# Reading the interface of a minibinder against a DauR-like regulator

The target was a DauR-like HTH domain-containing transcriptional regulator from Pseudonocardiaceae, possibly just one domain of it.

Target sequence: MQLEAEFTSEPFHGEGPPPEHAVKARDTAEGAGLSADFGPLGTLVRGDADTLLDALPAIARAALDGGATRVTLQLRQVGDDTSEPAVELHSALARLIGDVERELGGKLDTLDRAAKQRAVRLLKERGAFGLRKSVSTVAEALGVTRFTVYNYLNRDQD

Starting minibinder, 73 residues: MSERRARRLSLETQERVLEVALREGEISPQFLENFRIGYEAARTAFQRAATRRFFVWAVRQGLVELAARRLGL

Predicted starting complex, target first:
Amino acid sequence: MQLEAEFTSEPFHGEGPPPEHAVKARDTAEGAGLSADFGPLGTLVRGDADTLLDALPAIARAALDGGATRVTLQLRQVGDDTSEPAVELHSALARLIGDVERELGGKLDTLDRAAKQRAVRLLKERGAFGLRKSVSTVAEALGVTRFTVYNYLNRDQD
Amino acid sequence: MSERRARRLSLETQERVLEVALREGEISPQFLENFRIGYEAARTAFQRAATRRFFVWAVRQGLVELAARRLGL
């Protein structure tokens, strides 16, 4: 059985590097063998139910030891996310990515840093980041973290 | 604006306040993008609530005072 845990820890960090409490919690989850999807407002952790349930106290303790004053957590069984068809959303975003790959002359993960930054600008201009899970999908396509994609998006606003 | 009022605003309105706050120089572009990333990831009530708490935190920090005045909030 697979579980997902969404957690946030506060205080938030409006800009700059992520809060240490959030990084420590993410690192603890990964150290326990769980998959962690790290974002600016929270972390999604996925894994085997026994592994995840056993790790929850350590994850929460790591956040609190790292300076968190609030930890909020929700558990759910994998497969309970039915808000939109993944295939339909994936197809639209895949099309936008493919268009950019054709324009830049290669798969996104083969591009140098400057071209990756340009790819994110083009995708933003074409509405890719209005689609659900688009940041995660673009990060996977680029071979970078979601944090790197967020940084590229913020640079484009300058 | 009060934290109570801030909690009642829709995510759309909260984003609009942050857009004006950016224009007024109260927040950075990264601040607004962090909100937008949370809003874009809001496939669950949990993530929507986290995004709303981020906005309320901004209000508590005094980061949207001019924006609120400009918008009549």
């Amino acid at each position: 059985m697979q579980l997902e845990a969404e957690f946030t820890s506060e205080p938030f960090h409006g800009e700059g590097p992520p809060p240490e409490h959030a990084v420590k919690a993410r690192d603890t989850a990964e150290g326990a063998g769980l998959s962690a999807d790290f974002g600016p407002l929270g972390t999604l952790v996925r894994g085997d139910a026994d592994t995840l349930l056993d790790a929850l106290p350590a994850i929460a303790r790591a956040a609190l030891d790292g300076g968190a004053t609030r930890v909020t957590l929700q558990l759910r069984q994998v497969g309970d996310d039915t808000s939109e068809p993944a295939v339909e959303l994936h197809s639209a975003l895949a099309r936008l990515i493919g268009d950019v790959e054709r324009e830049l002359g290669g798969k996104l993960d083969t591009l140098d840093r400057a071209a990756k930054q340009r790819a994110v600008r083009l995708l933003k201009e074409r509405g890719a980041f209005g689609l659900r899970k688009s940041v995660s999908t673009v990060a996977e396509a680029l071979g970078v973290t979601r944090f790197t994609v967020y940084n590229y998006l913020n640079r484009d606003q300058d | 604006m009060s934290e109570r009022r801030a909690r009642r605003l829709s995510l759309e309105t909260q984003e609009r306040v942050l857009e004006v706050a950016l224009r007024e120089g109260e927040i950075s572009p990264q601040f607004l993008e962090n909100f937008r990333i949370g809003y874009e990831a809001a496939r669950t009530a949990f993530q929507r609530a986290a995004t709303r708490r981020f906005f309320v935190w901004a209000v508590r920090q005094g980061l949207v005072e001019l924006a609120a005045r400009r918008l009549g909030l």

The site included target strands carrying Glu6, Thr8, Arg70 and Thr72, a loop running through Phe12, Gly14 and Glu15, and a second loop bearing Pro40 and Leu41. Binder helix 4 lay against the strands and loops, while helix 3 reached from the loops toward the target's C-terminal region.

All structures and binding outcomes here came from computation, and none was measured in an experiment. Each round applied one or two binder mutations to the incumbent, the best design up to that point.

## Round 1: F54L

F54L was expected to reduce affinity. In helix 4, Phe54 had rested against target Phe12, Gly14 and Leu41. Leucine is also hydrophobic but lacks the broad, flat ring, so it may have covered this patch less well. The variant could not be placed on the target with confidence.

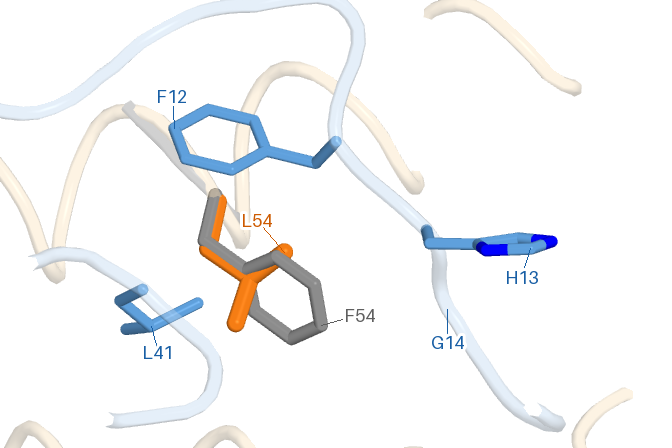
F54L overlaid on the earlier pose, with the old side chain gray, the new one orange, and target Phe12, Gly14 and Leu41 blue. Throughout, dashed lines are the polar contacts of just the one model drawn; the description keeps to bonds found in a majority of the models.

## Round 2: E33D

E33D scored level with the incumbent and was not kept. Glu33, in helix 3, had leaned on target Asn154, whereas the shorter aspartate only grazed Gln157. The Asn154 contact apparently contributed little.

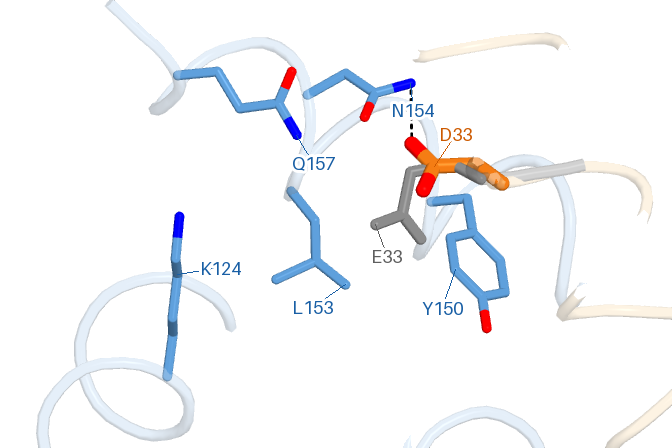
E33D near target Tyr150, Asn154 and Gln157.

## Round 3: R53Y

R53Y gave a poorer predicted binder, with no reliable pose. Arg53 in helix 4 had formed a salt bridge with target Glu10, hydrogen-bonded to Thr8 and touched Phe12, despite lying near the like-charged Arg70. Tyrosine cannot form that salt bridge, a plausible reason for the loss.

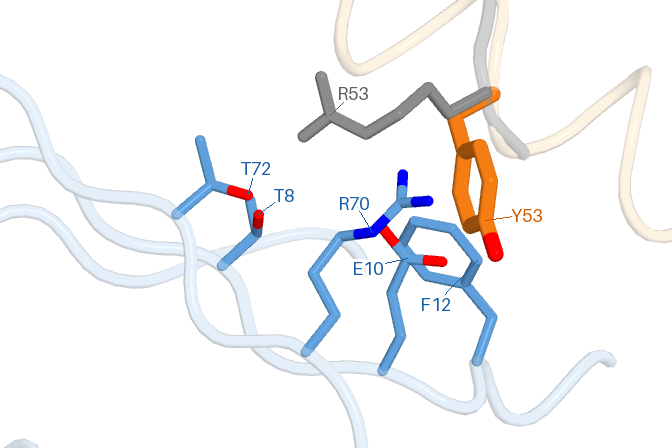
R53Y overlaid on the earlier pose, beside target Thr8, Glu10, Phe12 and Arg70.

## Round 4: E33K + F54L

E33K + F54L was less likely to bind, by the model. The pair replaced the binder side chains touching target Asn154 and the Phe12 patch, and the resulting placement was uncertain. F54L had already been unfavorable alone, so the charge reversal at position 33 could not be judged separately.

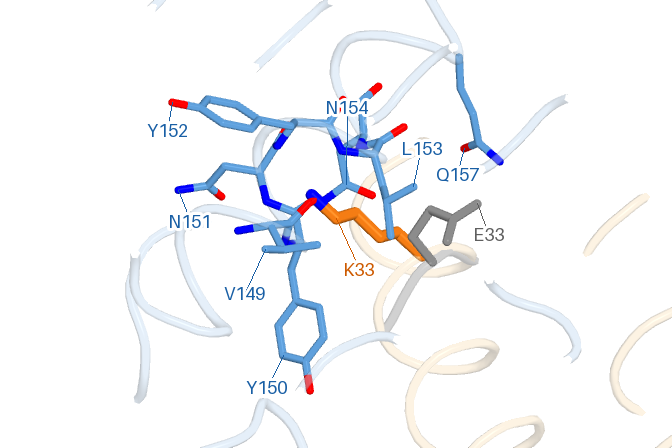
E33K overlaid on the earlier pose, near target Tyr150, Asn154 and Gln157.

## Round 5: R43W

R43W scored below the incumbent. Arg43, in the loop before helix 4, had lain against target Arg132 and near Lys133. Removing a positive charge there might seem helpful, but tryptophan yielded no dependable pose. Its rigid bulk may have suited the loop poorly.

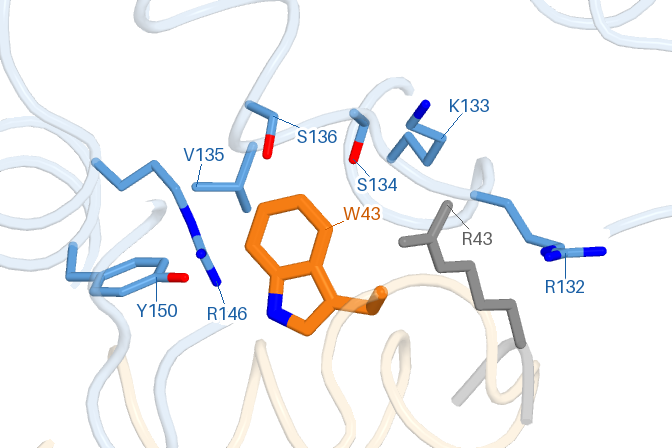
R43W overlaid on the earlier pose, near target Arg132, Lys133 and Val135.

## Round 6: A41G

A41G was expected to enhance affinity and became the incumbent. Ala41, in helix 3, had made no consistent target contact, and glycine merely brushed target Ser136 and Arg146. Such faint contacts did not explain the gain, although glycine may have let the backbone settle differently.

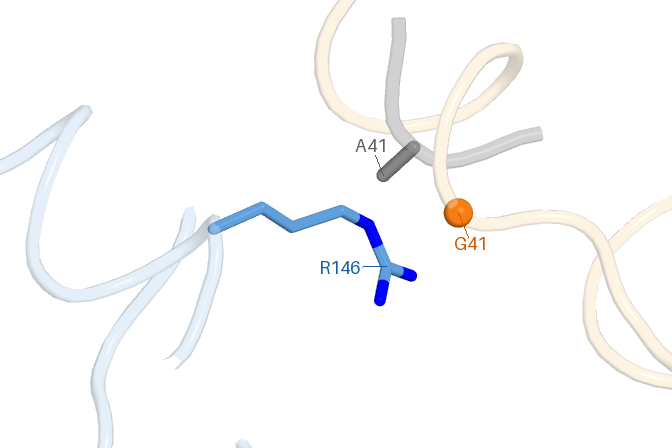
A41G with target Arg146.

## Round 7: R36E

R36E left predicted binding about the same and was set aside. Arg36 in helix 3 had skimmed target Phe129, while glutamate made no lasting contact. As the pose shifted, binder Phe46 picked up target Phe7 and binder Ile37 lost target Tyr150. Charge at this peripheral position seemed to matter little.

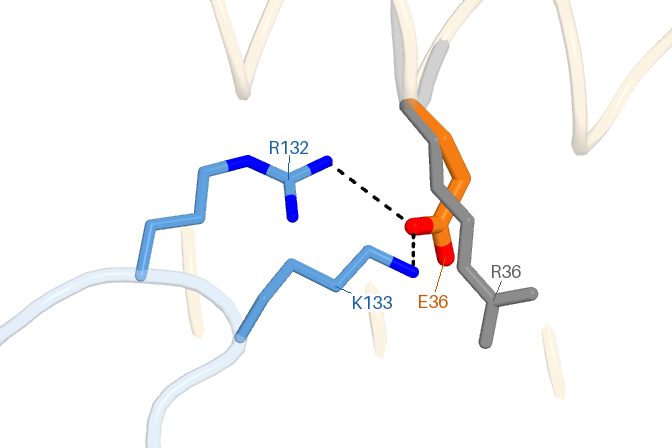
R36E near target Arg132 and Lys133, with the old binder overlaid on the new pose.

## Round 8: F31N + T51W

F31N + T51W was expected to be a much weaker binder, and its pose was unresolved. Phe31 in helix 3 had covered target Gly14, and Thr51 in helix 4 had met target Leu41. Losing the ring, crowding Leu41 with tryptophan, or both could have been responsible.

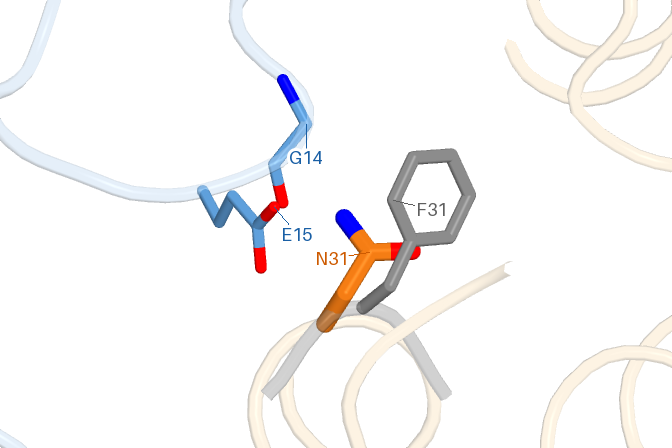
F31N overlaid on the earlier pose, beside target Gly14 and Glu15.

## Round 9: F54K

F54K scored far below the incumbent. Lysine brought a charge to the position facing the nonpolar surface of target Phe12, Gly14 and Leu41, and no trustworthy pose emerged. Together with F54L, this suggested that the patch favored both hydrophobicity and an aromatic shape.

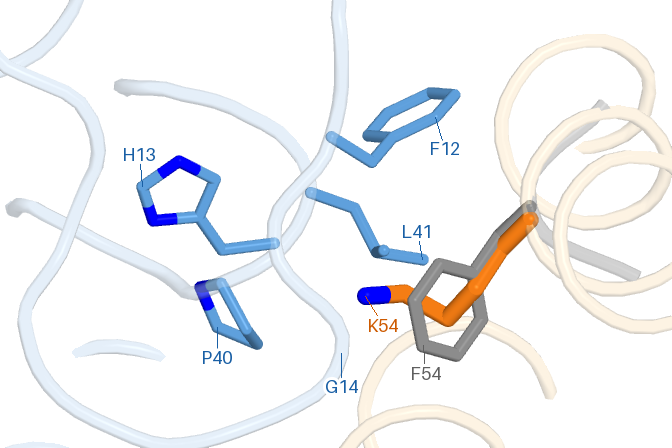
F54K overlaid on the earlier pose, among target Phe12, Gly14, Pro40 and Leu41.

## Round 10: R53Y

R53Y, now on the A41G background, was much less likely to bind, by the model. In this incumbent, Arg53 lacked its hydrogen bond to target Thr8 but still paired with Glu10 and touched Phe12. Tyrosine again left the placement uncertain, supporting the inference that the salt bridge mattered.

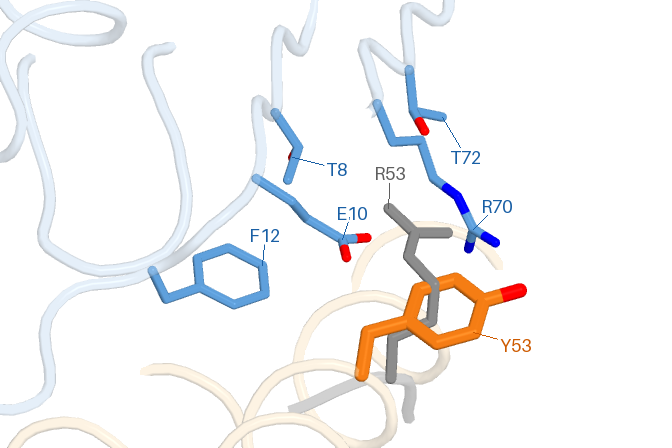
R53Y beside target Thr8, Glu10, Phe12 and Arg70.

## Round 11: A50I + L63K

A50I + L63K was a better predicted binder, and both mutations were carried forward. In helix 4, Ala50 had scarcely reached target Thr8 and Phe12, whereas isoleucine nestled against Thr8 and Thr72, whose methyl groups suit a hydrophobic partner. In helix 5, Leu63 had made no stable contact, while lysine just reached target Glu15. Binder Arg53 also came to lie against target Arg70. Either mutation could have supplied the gain.

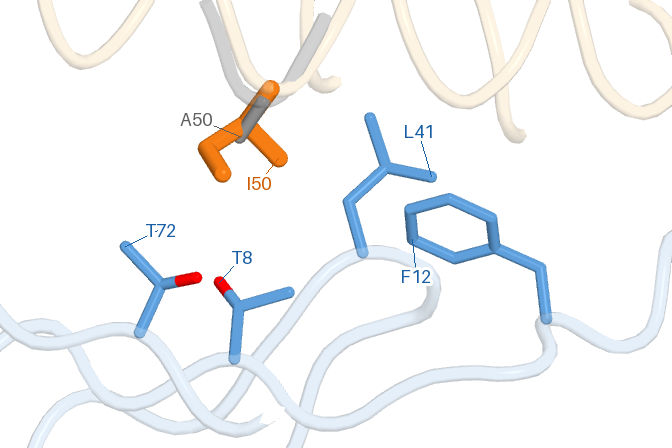
A50I among target Thr8, Phe12, Leu41 and Thr72.

## Round 12: I50R

I50R scored about even with the incumbent, so isoleucine stayed. Arginine gave up target Thr72 but kept packing against Thr8, hydrogen-bonded to it, touched Leu41 and formed a salt bridge with Glu6. The pose moved, costing binder Ile37 its packing with target Tyr150, and binder Arg53 its packing with target Phe12 and Arg70. Gains and losses appeared to cancel.

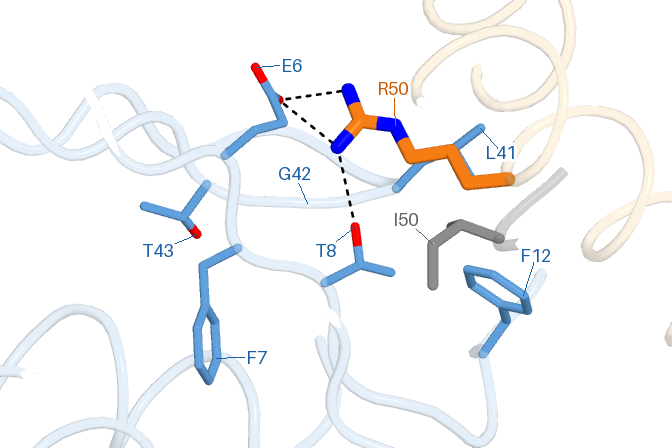
I50R near target Glu6, Thr8 and Leu41.

## Round 13: F31Y

F31Y was expected to enhance affinity greatly and became the incumbent. Tyrosine preserved the ring over target Gly14 and extended the contact to Glu15. Glycine leaves backbone exposed for a flat ring to cover, and the added hydroxyl may have suited this polar loop.

Binder Ile50 and Thr51 both gained packing with target Leu41, and binder Arg53 traded packing on target Phe12 for Glu10. Binder Trp57 lost target His13, and the binder's own Glu15 lost a salt bridge to target Arg132. The benefit may therefore have come from reseating the wider interface.

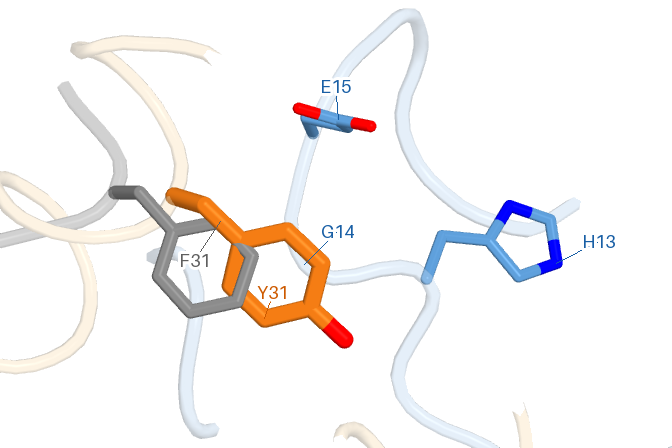
F31Y beside target His13, Gly14 and Glu15.

## Round 14: S28L

S28L was a far poorer predicted binder. Ser28, in the loop before helix 3, had hydrogen-bonded to target Glu15 through both backbone and side chain. Leucine, with no hydroxyl, only lay against that residue. The binder shifted, rearranging the contacts of helix 3 with target His13 and Gly14, while binder Ile50 and Thr51 lost target Leu41. The serine probably helped to position the whole interface.

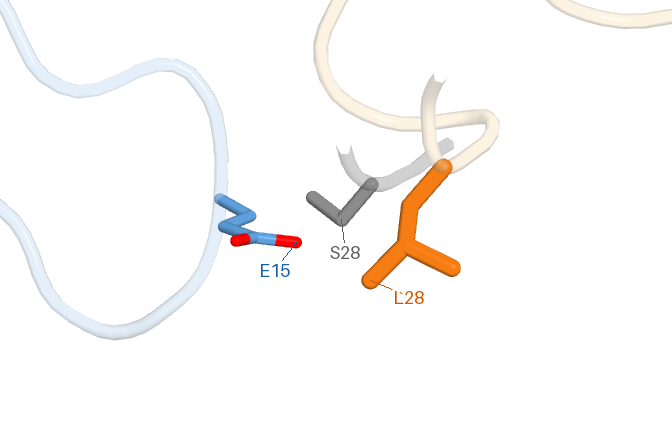
S28L with target Glu15.

## Round 15: W57M

W57M was expected to be a weaker binder. Trp57 in helix 4 had spanned target Glu10, Pro11 and Phe12 and hydrogen-bonded to Glu10. Methionine retained only Pro11 and Phe12, and binder Gln61 lost its hydrogen bond to the target's Phe12 backbone. Tryptophan's combination of a wide ring and an NH donor seemed to be the advantage.

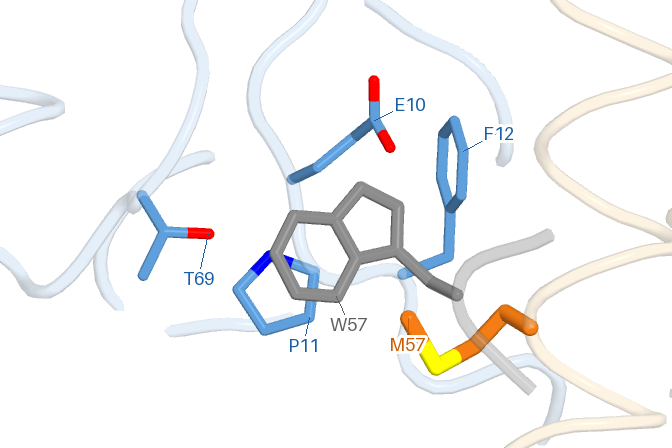
W57M beside target Glu10, Pro11 and Phe12.

## Round 16: I50L

I50L scored below the incumbent. Isoleucine had bridged target Thr8, Leu41 and Thr72, but leucine held only Thr8. In the shifted pose, binder Phe46 lost target Leu73, binder Thr51 lost target Leu41, and binder Arg53 lost a hydrogen bond to target Thr72. Since arginine had been tolerated and had also reached several residues, coverage probably counted for more than hydrophobicity alone.

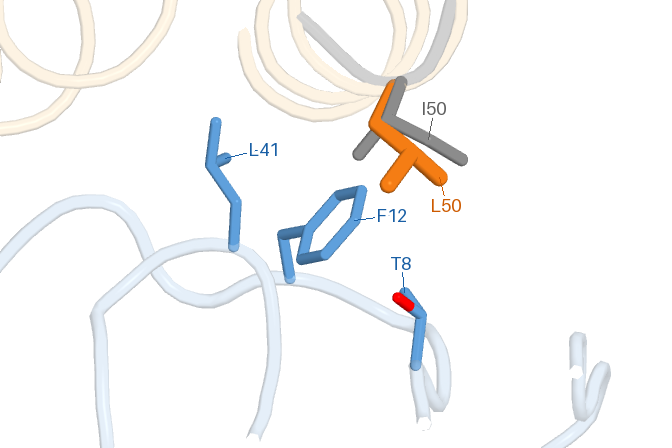
I50L near target Thr8, Phe12 and Leu41, with the old binder overlaid on the new pose.

## Round 17: G38A

G38A was expected to reduce affinity. Gly38 in helix 3 had been only lightly in touch with target Leu41. Alanine pressed against it, but the pose changed and binder Thr51 lost that same leucine. Even a methyl group may have been too much here.

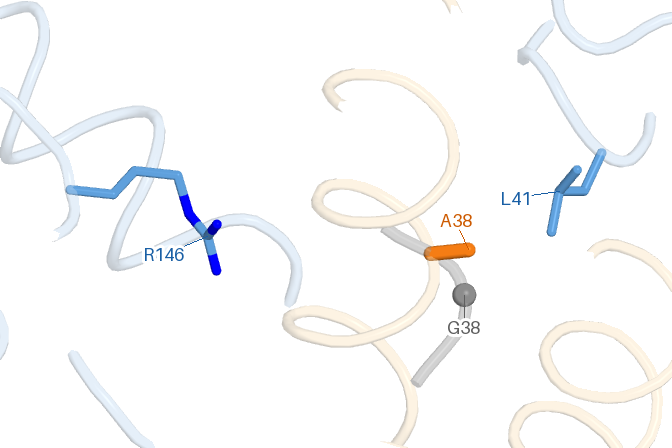
G38A with target Leu41 and Arg146.

## Round 18: F46A + K63R

F46A + K63R made little difference to predicted binding and was not adopted. Phe46 in helix 4 had covered target Glu6, Thr72, Leu73 and Gln74, while alanine only grazed Gln74. Arg63 preserved the salt bridge that Lys63 had by then formed with target Glu15, and binder Arg53 lost its hydrogen bond to target Thr72. Either the ring contributed less than its contacts implied or Arg63 compensated.

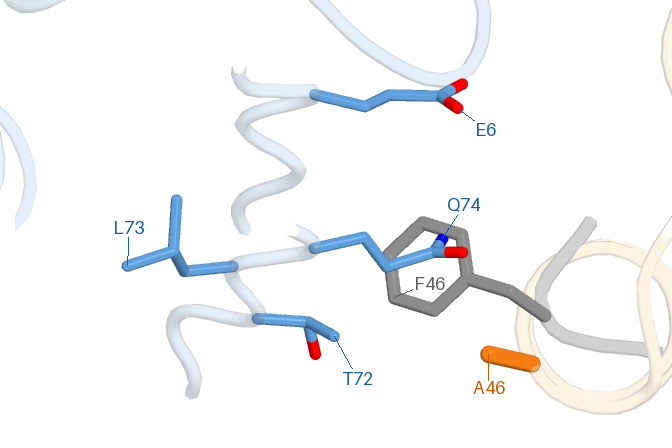
F46A beside target Glu6, Thr72, Leu73 and Gln74.

## What this target wants from a binder

The best design carried F31Y + A41G + A50I + L63K. It scored far above the start, and its interface was modelled with confidence.

Final sequence: MSERRARRLSLETQERVLEVALREGEISPQYLENFRIGYEGARTAFQRAITRRFFVWAVRQGKVELAARRLGL

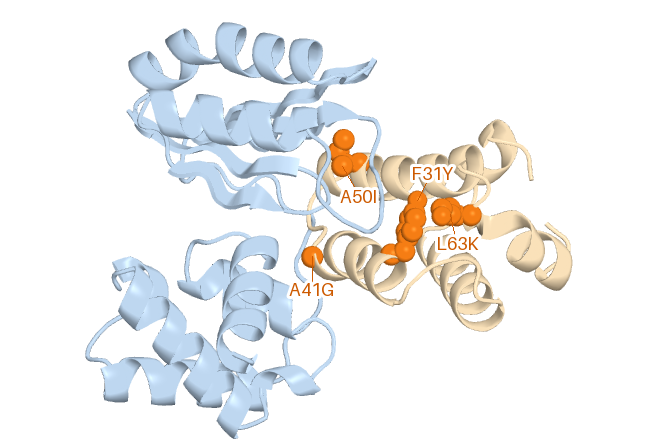
The final complex, with the target pale blue, the binder pale orange and side chains that differ from the start as orange spheres.

The predictions favored aromatic cover along the target loop from Pro11 to Glu15, supplied by binder Tyr31, Phe54 and Trp57. They also favored polar partners for two target glutamates: binder Ser28 as a hydrogen-bond donor to Glu15, and binder Arg53 as a positive charge for Glu10. Lysine or arginine at binder position 63 could pair with target Glu15 too, though that contribution was never isolated.

Binder position 50 did best with a side chain reaching target Thr8 and its neighbors, either isoleucine or, in an earlier background, arginine. Glycine was preferred to alanine at binder positions 38 and 41. Binder positions 33 and 36 tolerated E33D and R36E, and the value of Phe46 remained unsettled.

The predictions argued against replacing the rings at binder positions 54 and 57, removing the polar groups at 28 and 53, placing tryptophan at 43 or leucine at 50, and adding bulk at 38 beside target Leu41.